A lone phenylalanine stands out among the mostly charged side chains of one surface of the Bacillota dUTPase, where helices meet a short loop. This enzyme is the target, and the binder is a nanobody (VHH) of 119 residues.

Target sequence: MRFTITQLRELQGELDARIFKQHDTDRKRTRIDRCLALSVEIGELANETRCFKYWSVRPASTREVLLEELEDSIHFLLSLGIDLEDQSDFIEGEDDGKHLSETFLDFYSATSTLTFDFTLENYLACFKFVAVLAEKLGFSESDLVEFYLKKNMKNHQRQDTHY

Starting nanobody sequence: QVQLAETGGGLVQPGGARTLSCAASESISSINVMGWYRQAPGKPRELVAEILKLGATYYGDSLKGRFTISRDNAANTVNLQMNNLAPEDTALYYCNAFDIKNGVSRNYWGQGTQVTVSS

The predicted pose of the binder on its target:
């Protein structure tokens, strides 16, 4: 799939500036926390797929739940891209033909590499796994955009009601 | 470094209206967040309104509907329209700019303009 990110990155920058102002912080001071948050969100998506739970017969969570968890990873990747001054118009990825557990481990490996070697090249290699997972989970670009916009609106509303 | 200058304060009768204006020393289109805060005597400074770089606006809880923040790019000002003013709106009103350059945030304040609503 191709995932167009230019407008979403601008919306993320707006949200980030509001959050940083309200919490008296900035990009440099929060970068390691945003990297950790990305790692947490990858795990939350994997948990909702249940792909690694060979001991259970429970199915994956609903399409909407999976899409919400994938959006949480998109949020932090867009935020980190602003630190790197990413000017990419889109991210591309296809089904890698691997078991889903292997795809998640590759994503973790790319996330760890980005965390400790913070470059545009490592960032783009990491962000592509959103497109790869979207293909494997059966999500379209319009699904990713719709859920990003819903979550972005919720995040702005939380700033309205919290100091 | 951004310098901010407020104008438009003064004495207003209850039920009246007033527009505050904040002129910036740099282009307001490049600043991440601009806004208005107020501080009444003996009270903490509180958010009145803010406008983001792309135009979204947010207001203090009790102020939405009476107050409107807007941007005038031609004049390079951020304006606060205040309607139906009451004595509890009496305060020193501050312009604020919050900007992120090279990953570092900076917070700029004007000197403030007094709005006094007579009882």

All structures and binding effects described here are computed rather than measured. Residues are numbered sequentially along each chain, not by an antibody scheme. Each variant is built on the best design so far, called the template. The first template is the starting nanobody, which has no reliable predicted placement on the target.

Against the template, the L52Y+Y58F+F98G variant loses on predicted affinity. It adds an aromatic ring and removes a hydroxyl in CDR2, and strips a ring from CDR3. Neither design docks convincingly, so no contact accounts for the loss.

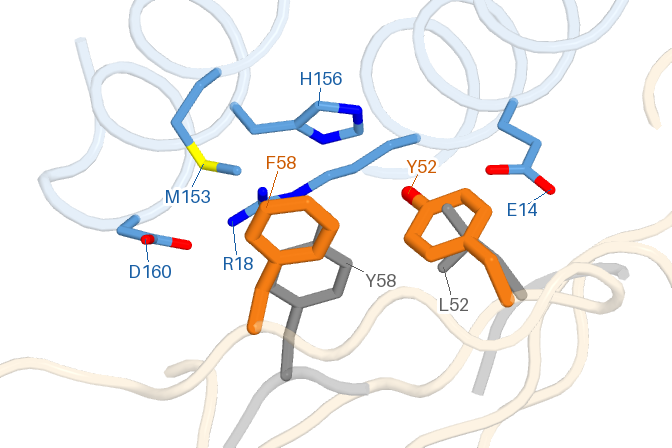
Y58F and L52Y near target E14, R18 and H156, with old side chains in gray, new ones in orange and target residues in blue. The close-ups each come from a single predicted structure, whose polar contacts are dashed; the description keeps to bonds found in a majority of the models.

With the template as the baseline, L54H+Y58E+F98Y lowers predicted affinity. All three changes, two in CDR2 and one in CDR3, add polarity, but the placement remains uncertain and their effects cannot be separated.

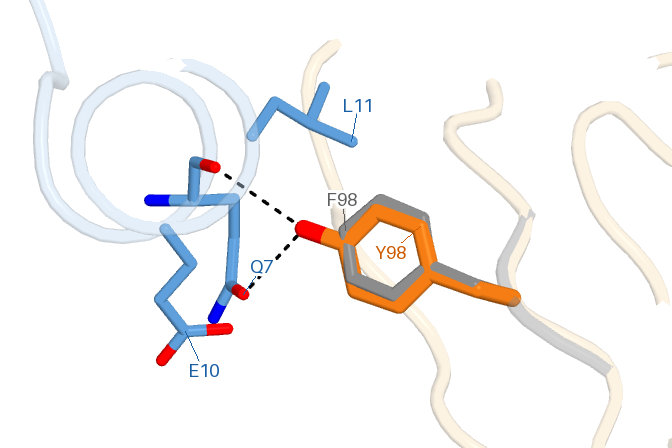
F98Y near target Q7, E10 and L11, with the old binder laid onto the new pose.

Introduced into the template, A56L produces a loss in modelled binding. This larger hydrophobic side chain in CDR2 is not enough to settle the nanobody on the target.

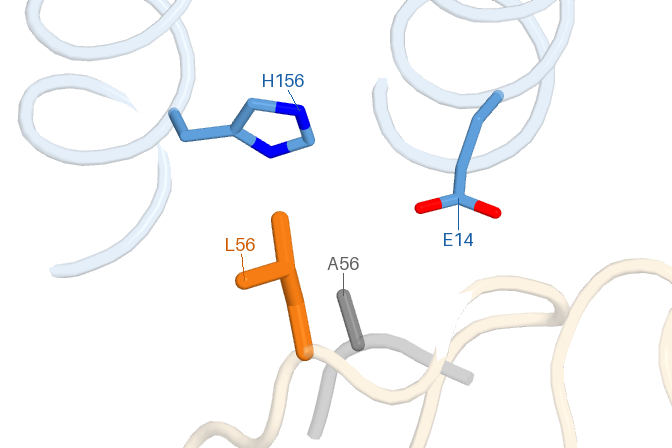
A56L near target E14 and H156.

Y58D, within CDR2, disfavors predicted binding. It trades an aromatic ring for a short acid, again without a dependable interface to interpret.

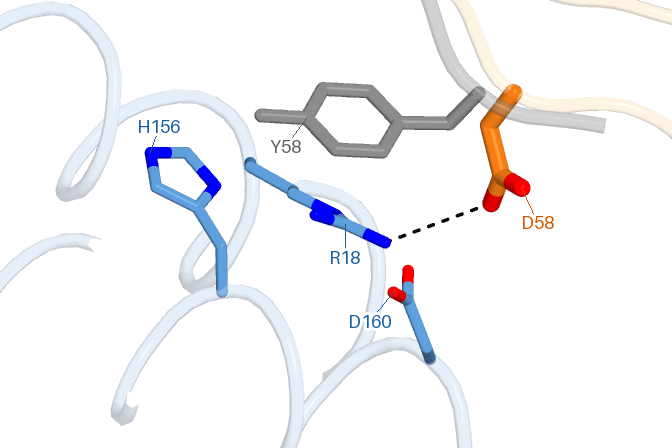
Y58D near target R18, H156 and D160.

The N32L variant is dropped, as it is expected to bind worse. Replacing this CDR1 amide with a hydrocarbon leaves the binding mode unresolved, and the starting sequence remains the template.

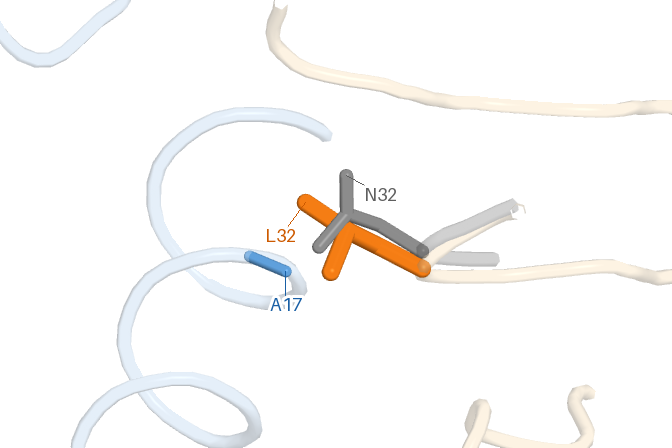
N32L near target A17.

For A56L+G103L+S105G, predicted binding is far stronger than that of the template, and a defined complex emerges. In CDR3, L103 forms backbone-to-backbone hydrogen bonds with target R27 and K28 and packs against both, as well as D83. The backbone of G105 hydrogen-bonds to target D26, while L56 in CDR2 only grazes target H156. Since A56L alone was unfavorable, the CDR3 pair probably matters: leucine can rest on the hydrocarbon stems of arginine and lysine, and glycine may let the loop bend to fit. All three changes enter the template.

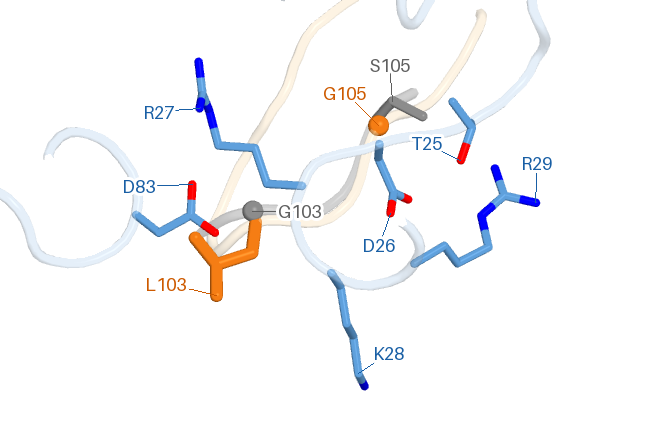
G103L and S105G beside target residues T25 to R29 and D83.

Against this new template, V33I+L56F+K101T loses on predicted affinity. In CDR1, I33 keeps valine's contacts with target A17 and K21 and adds R18. F56 brushes target L11 and E14 instead of H156, and CDR3 position 101 makes no lasting contact as either residue. Elsewhere, binder L52 gains packing on target R18, while L103 loses its packing on K28. The bulkier residues may shift the nanobody, but no single change can be blamed.

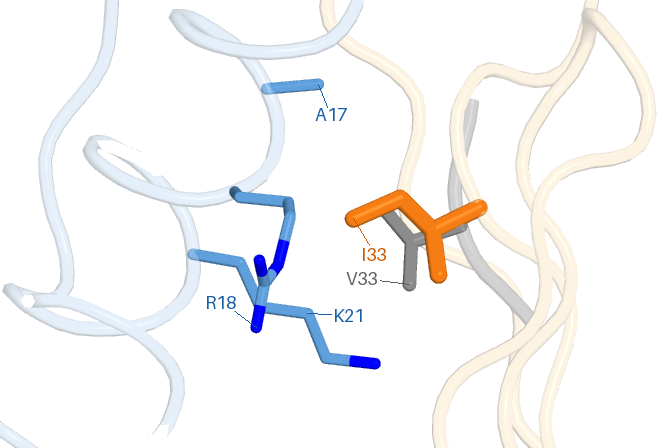
V33I near target A17, R18 and K21.

Relative to the template, the reversion L103G sharply lowers predicted affinity. Glycine retains the backbone hydrogen bonds to target R27 and K28, but the packing on those residues and D83 disappears, as does that of framework Y37 on target K21. This variant isolates the leucine's contribution and suggests that backbone pairing needs a side chain to reinforce it.

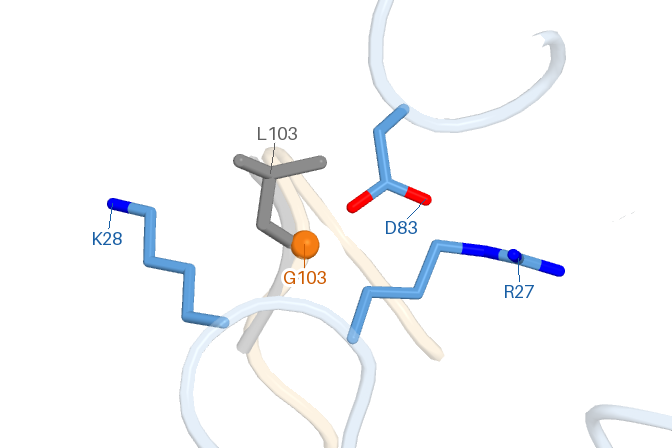
L103G beside target R27, K28 and D83.

Introduced into the template, Y58F produces a gain in predicted binding. The CDR2 tyrosine packs on target R18 and hydrogen-bonds to H156, whereas phenylalanine packs on both. The hydrogen bond may not repay the cost of taking the hydroxyl out of water. Y58F, earlier part of an unfavorable combination in the undocked nanobody, is carried forward.

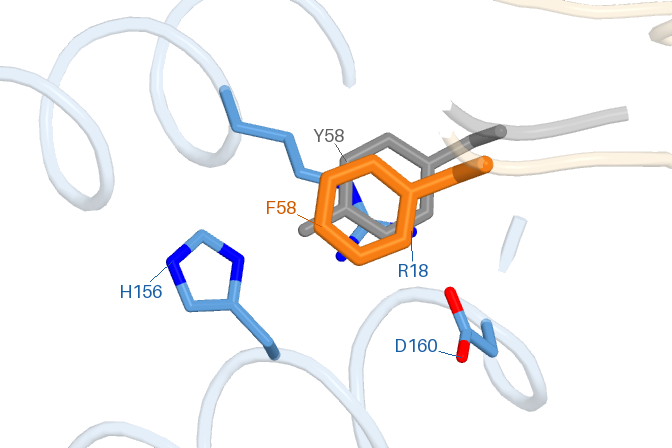
Y58F near target R18, H156 and D160.

I100V, within CDR3, strongly disfavors modelled binding. Isoleucine packs on target A17 and F20, while valine, one carbon smaller, loses both and touches R27 instead. The extra reach seems necessary to cover this small hydrophobic patch.

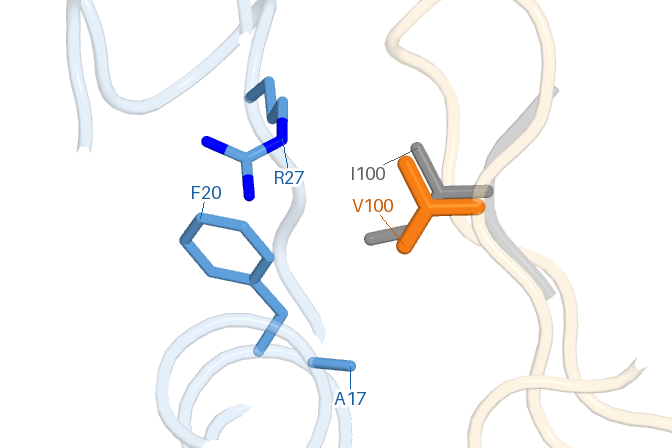
I100V near target A17, F20 and R27.

The L54V+F98L+G105S variant is set aside, with far weaker predicted binding and no trustworthy placement. In the template, L54 of CDR2 packs on target E10 and E14 and hydrogen-bonds to E14 through its backbone. In CDR3, F98 lies against target A17, F20 and K21, and G105 bonds to D26. Smaller side chains or a less flexible loop could each be responsible.

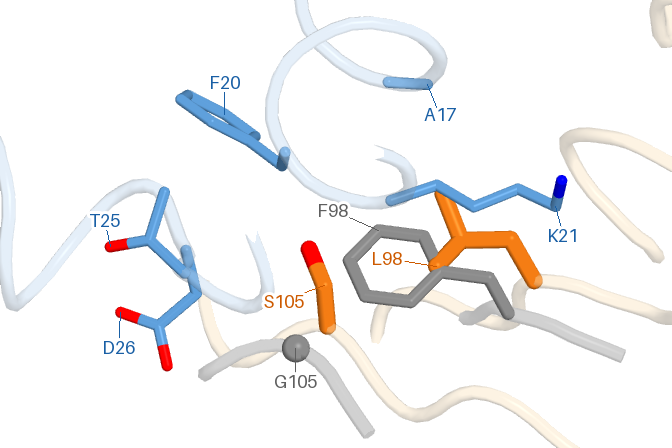
F98L and G105S near target A17, F20, K21, T25 and D26.

For D99R, expected binding is on par with that of the template. Neither side chain at this CDR3 position holds a steady contact with the target, which probably explains why reversing the charge matters so little. The template keeps D99.

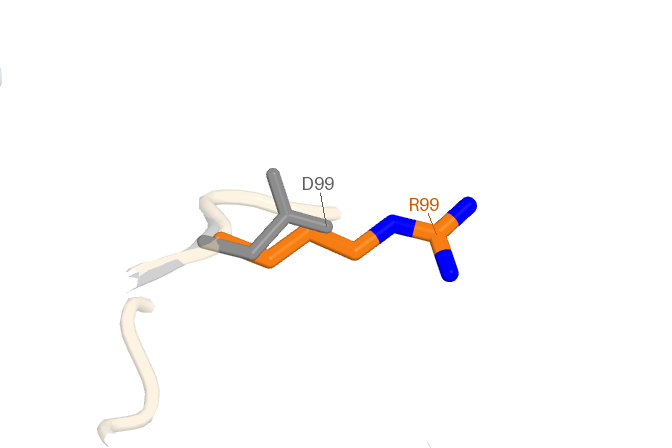
D99R, with no target residue close enough to be drawn.

Against the template, V33I+F98L+L103P loses heavily on predicted affinity, and the complex becomes ill-defined. The changes alter V33 and F98, which share target A17 and K21, and the leucine paired with target R27 and K28. Proline lacks a backbone NH and could break that pairing, although its effect is not isolated.

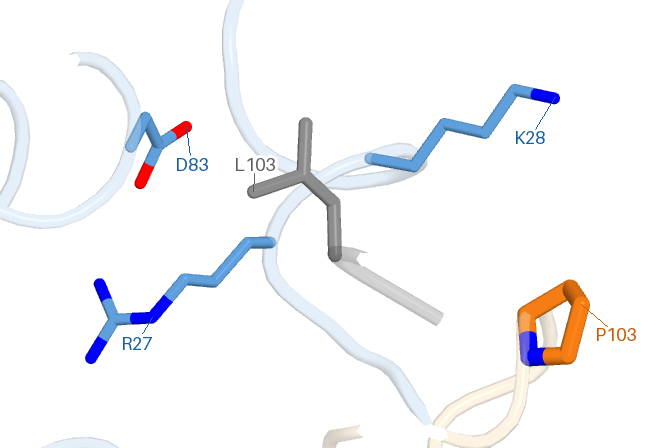
L103P near target R27, K28 and D83, with the variant laid onto the earlier design's pose.

Measured against the template only in computation, N32D keeps affinity at about baseline. Aspartate, similar in size to asparagine, still packs on target A17. Binder L54, L56 and I100 gain contacts with target L11, E14 and R27, respectively. Meanwhile, target K21 loses its hydrogen bond with Y37 and salt bridge with E50, and target E14 loses its bond to the K53 backbone. These shifts may offset each other, and the change is not retained.

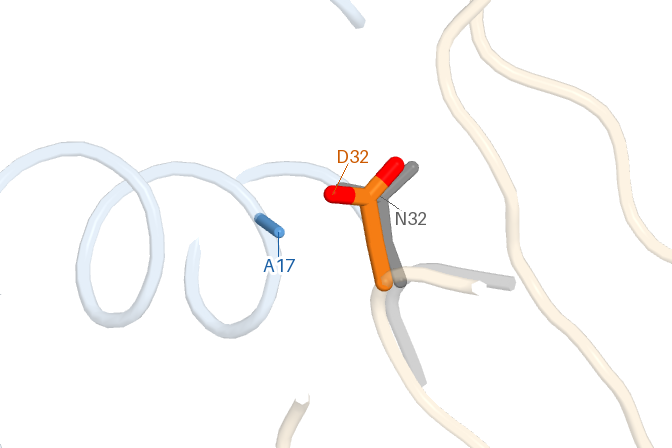
N32D near target A17.

Introduced into the template, F58G+F98L+I100L produces a large loss in predicted binding, leaving no credible docking. It removes the ring from target R18 and H156 and reshapes both CDR3 residues covering A17 and F20. Every variant containing F98L loses its placement, which casts suspicion on that change, but it never appears alone.

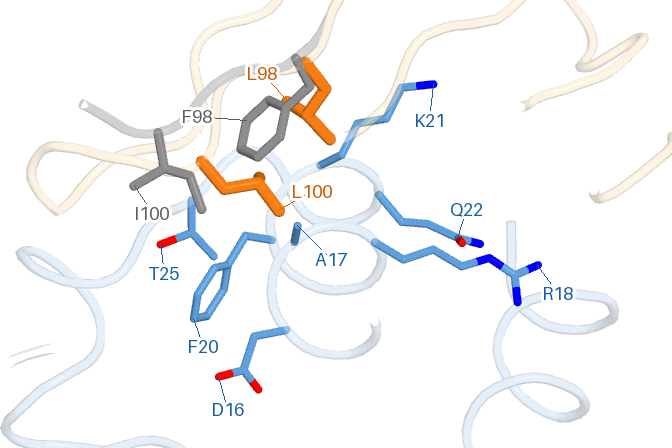
I100L and F98L near target A17, F20 and K21, with the variant laid onto the earlier design's pose.

F58A, within CDR2, has a roughly neutral influence on predicted binding. Alanine gives up the ring's packing and only skims target R18 and D160, while binder I100 gains contact with target R27. The ring thus appears dispensable, and the benefit of Y58F may owe more to losing the hydroxyl than to new packing. F58 stays in the template.

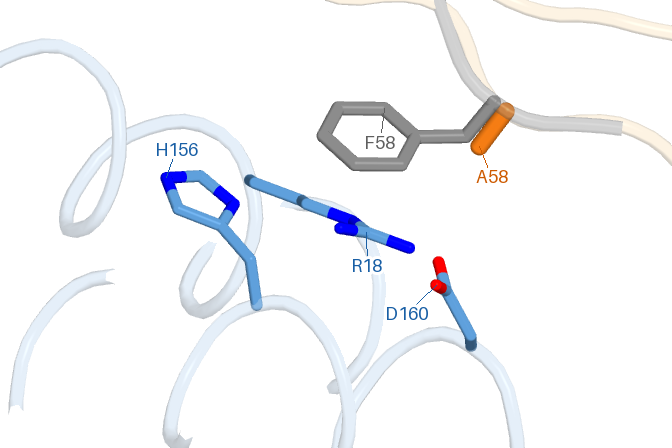
F58A near target R18, H156 and D160.

The N32F variant is discarded, being predicted to bind worse. Its CDR1 ring packs on target G13 as well as A17. Target K21 gains a hydrogen bond from binder N107 but loses its salt bridge with E50. N32D loses that bridge without a net penalty, so the contacts do not fully explain the result. With N32L also unfavorable in the starting design, this position may prefer small polar residues.

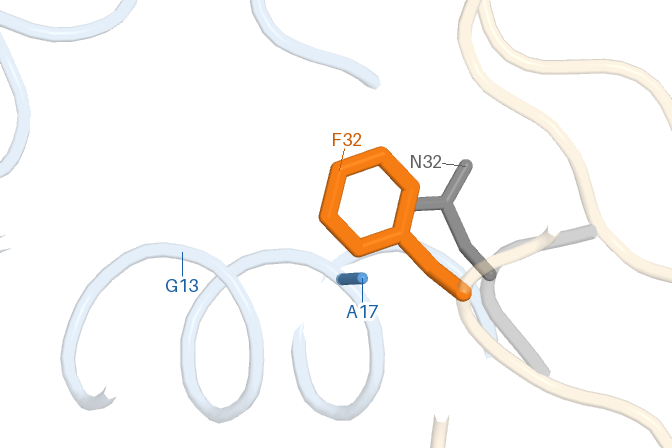
N32F near target G13 and A17.

The best design overall is A56L+Y58F+G103L+S105G. It is predicted to bind far better than the starting nanobody, with moderate confidence in the modelled interface.

Final nanobody sequence: QVQLAETGGGLVQPGGARTLSCAASESISSINVMGWYRQAPGKPRELVAEILKLGLTFYGDSLKGRFTISRDNAANTVNLQMNNLAPEDTALYYCNAFDIKNLVGRNYWGQGTQVTVSS

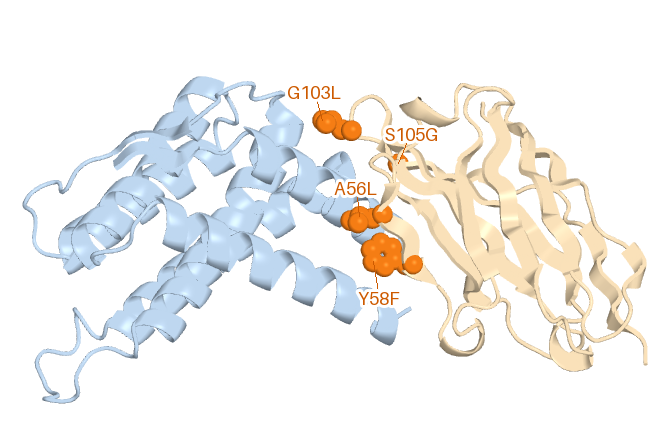
The final complex, with the target in pale blue, the binder in pale orange and side chains that differ from the start as orange spheres.

For this target, the predictions favor a CDR3 that grips both the D26 to K28 loop and the neighboring helix. The clearest needs are a leucine at binder position 103, packing on target R27, K28 and D83, and an isoleucine at 100, covering A17 and F20. F98 and G105 are worth preserving, although neither is tested alone, and V104 adds packing on target K28.

Around this core, the model pairs binder E50 with target R18 and K21, while Y37 and N96 hydrogen-bond to K21 and V33 packs against it. The aliphatic L52 and L54 rest on target E14, which also bonds to the backbone of K53 and L54. Position 58 does best with a nonpolar residue, either phenylalanine or alanine, position 32 accepts asparagine or aspartate, and position 99 tolerates either charge. The predictions argue against shrinking residues 100 or 103, placing hydrophobic bulk at 32 or restoring the hydroxyl at 58, and they advise caution with leucine at 98 and proline at 103.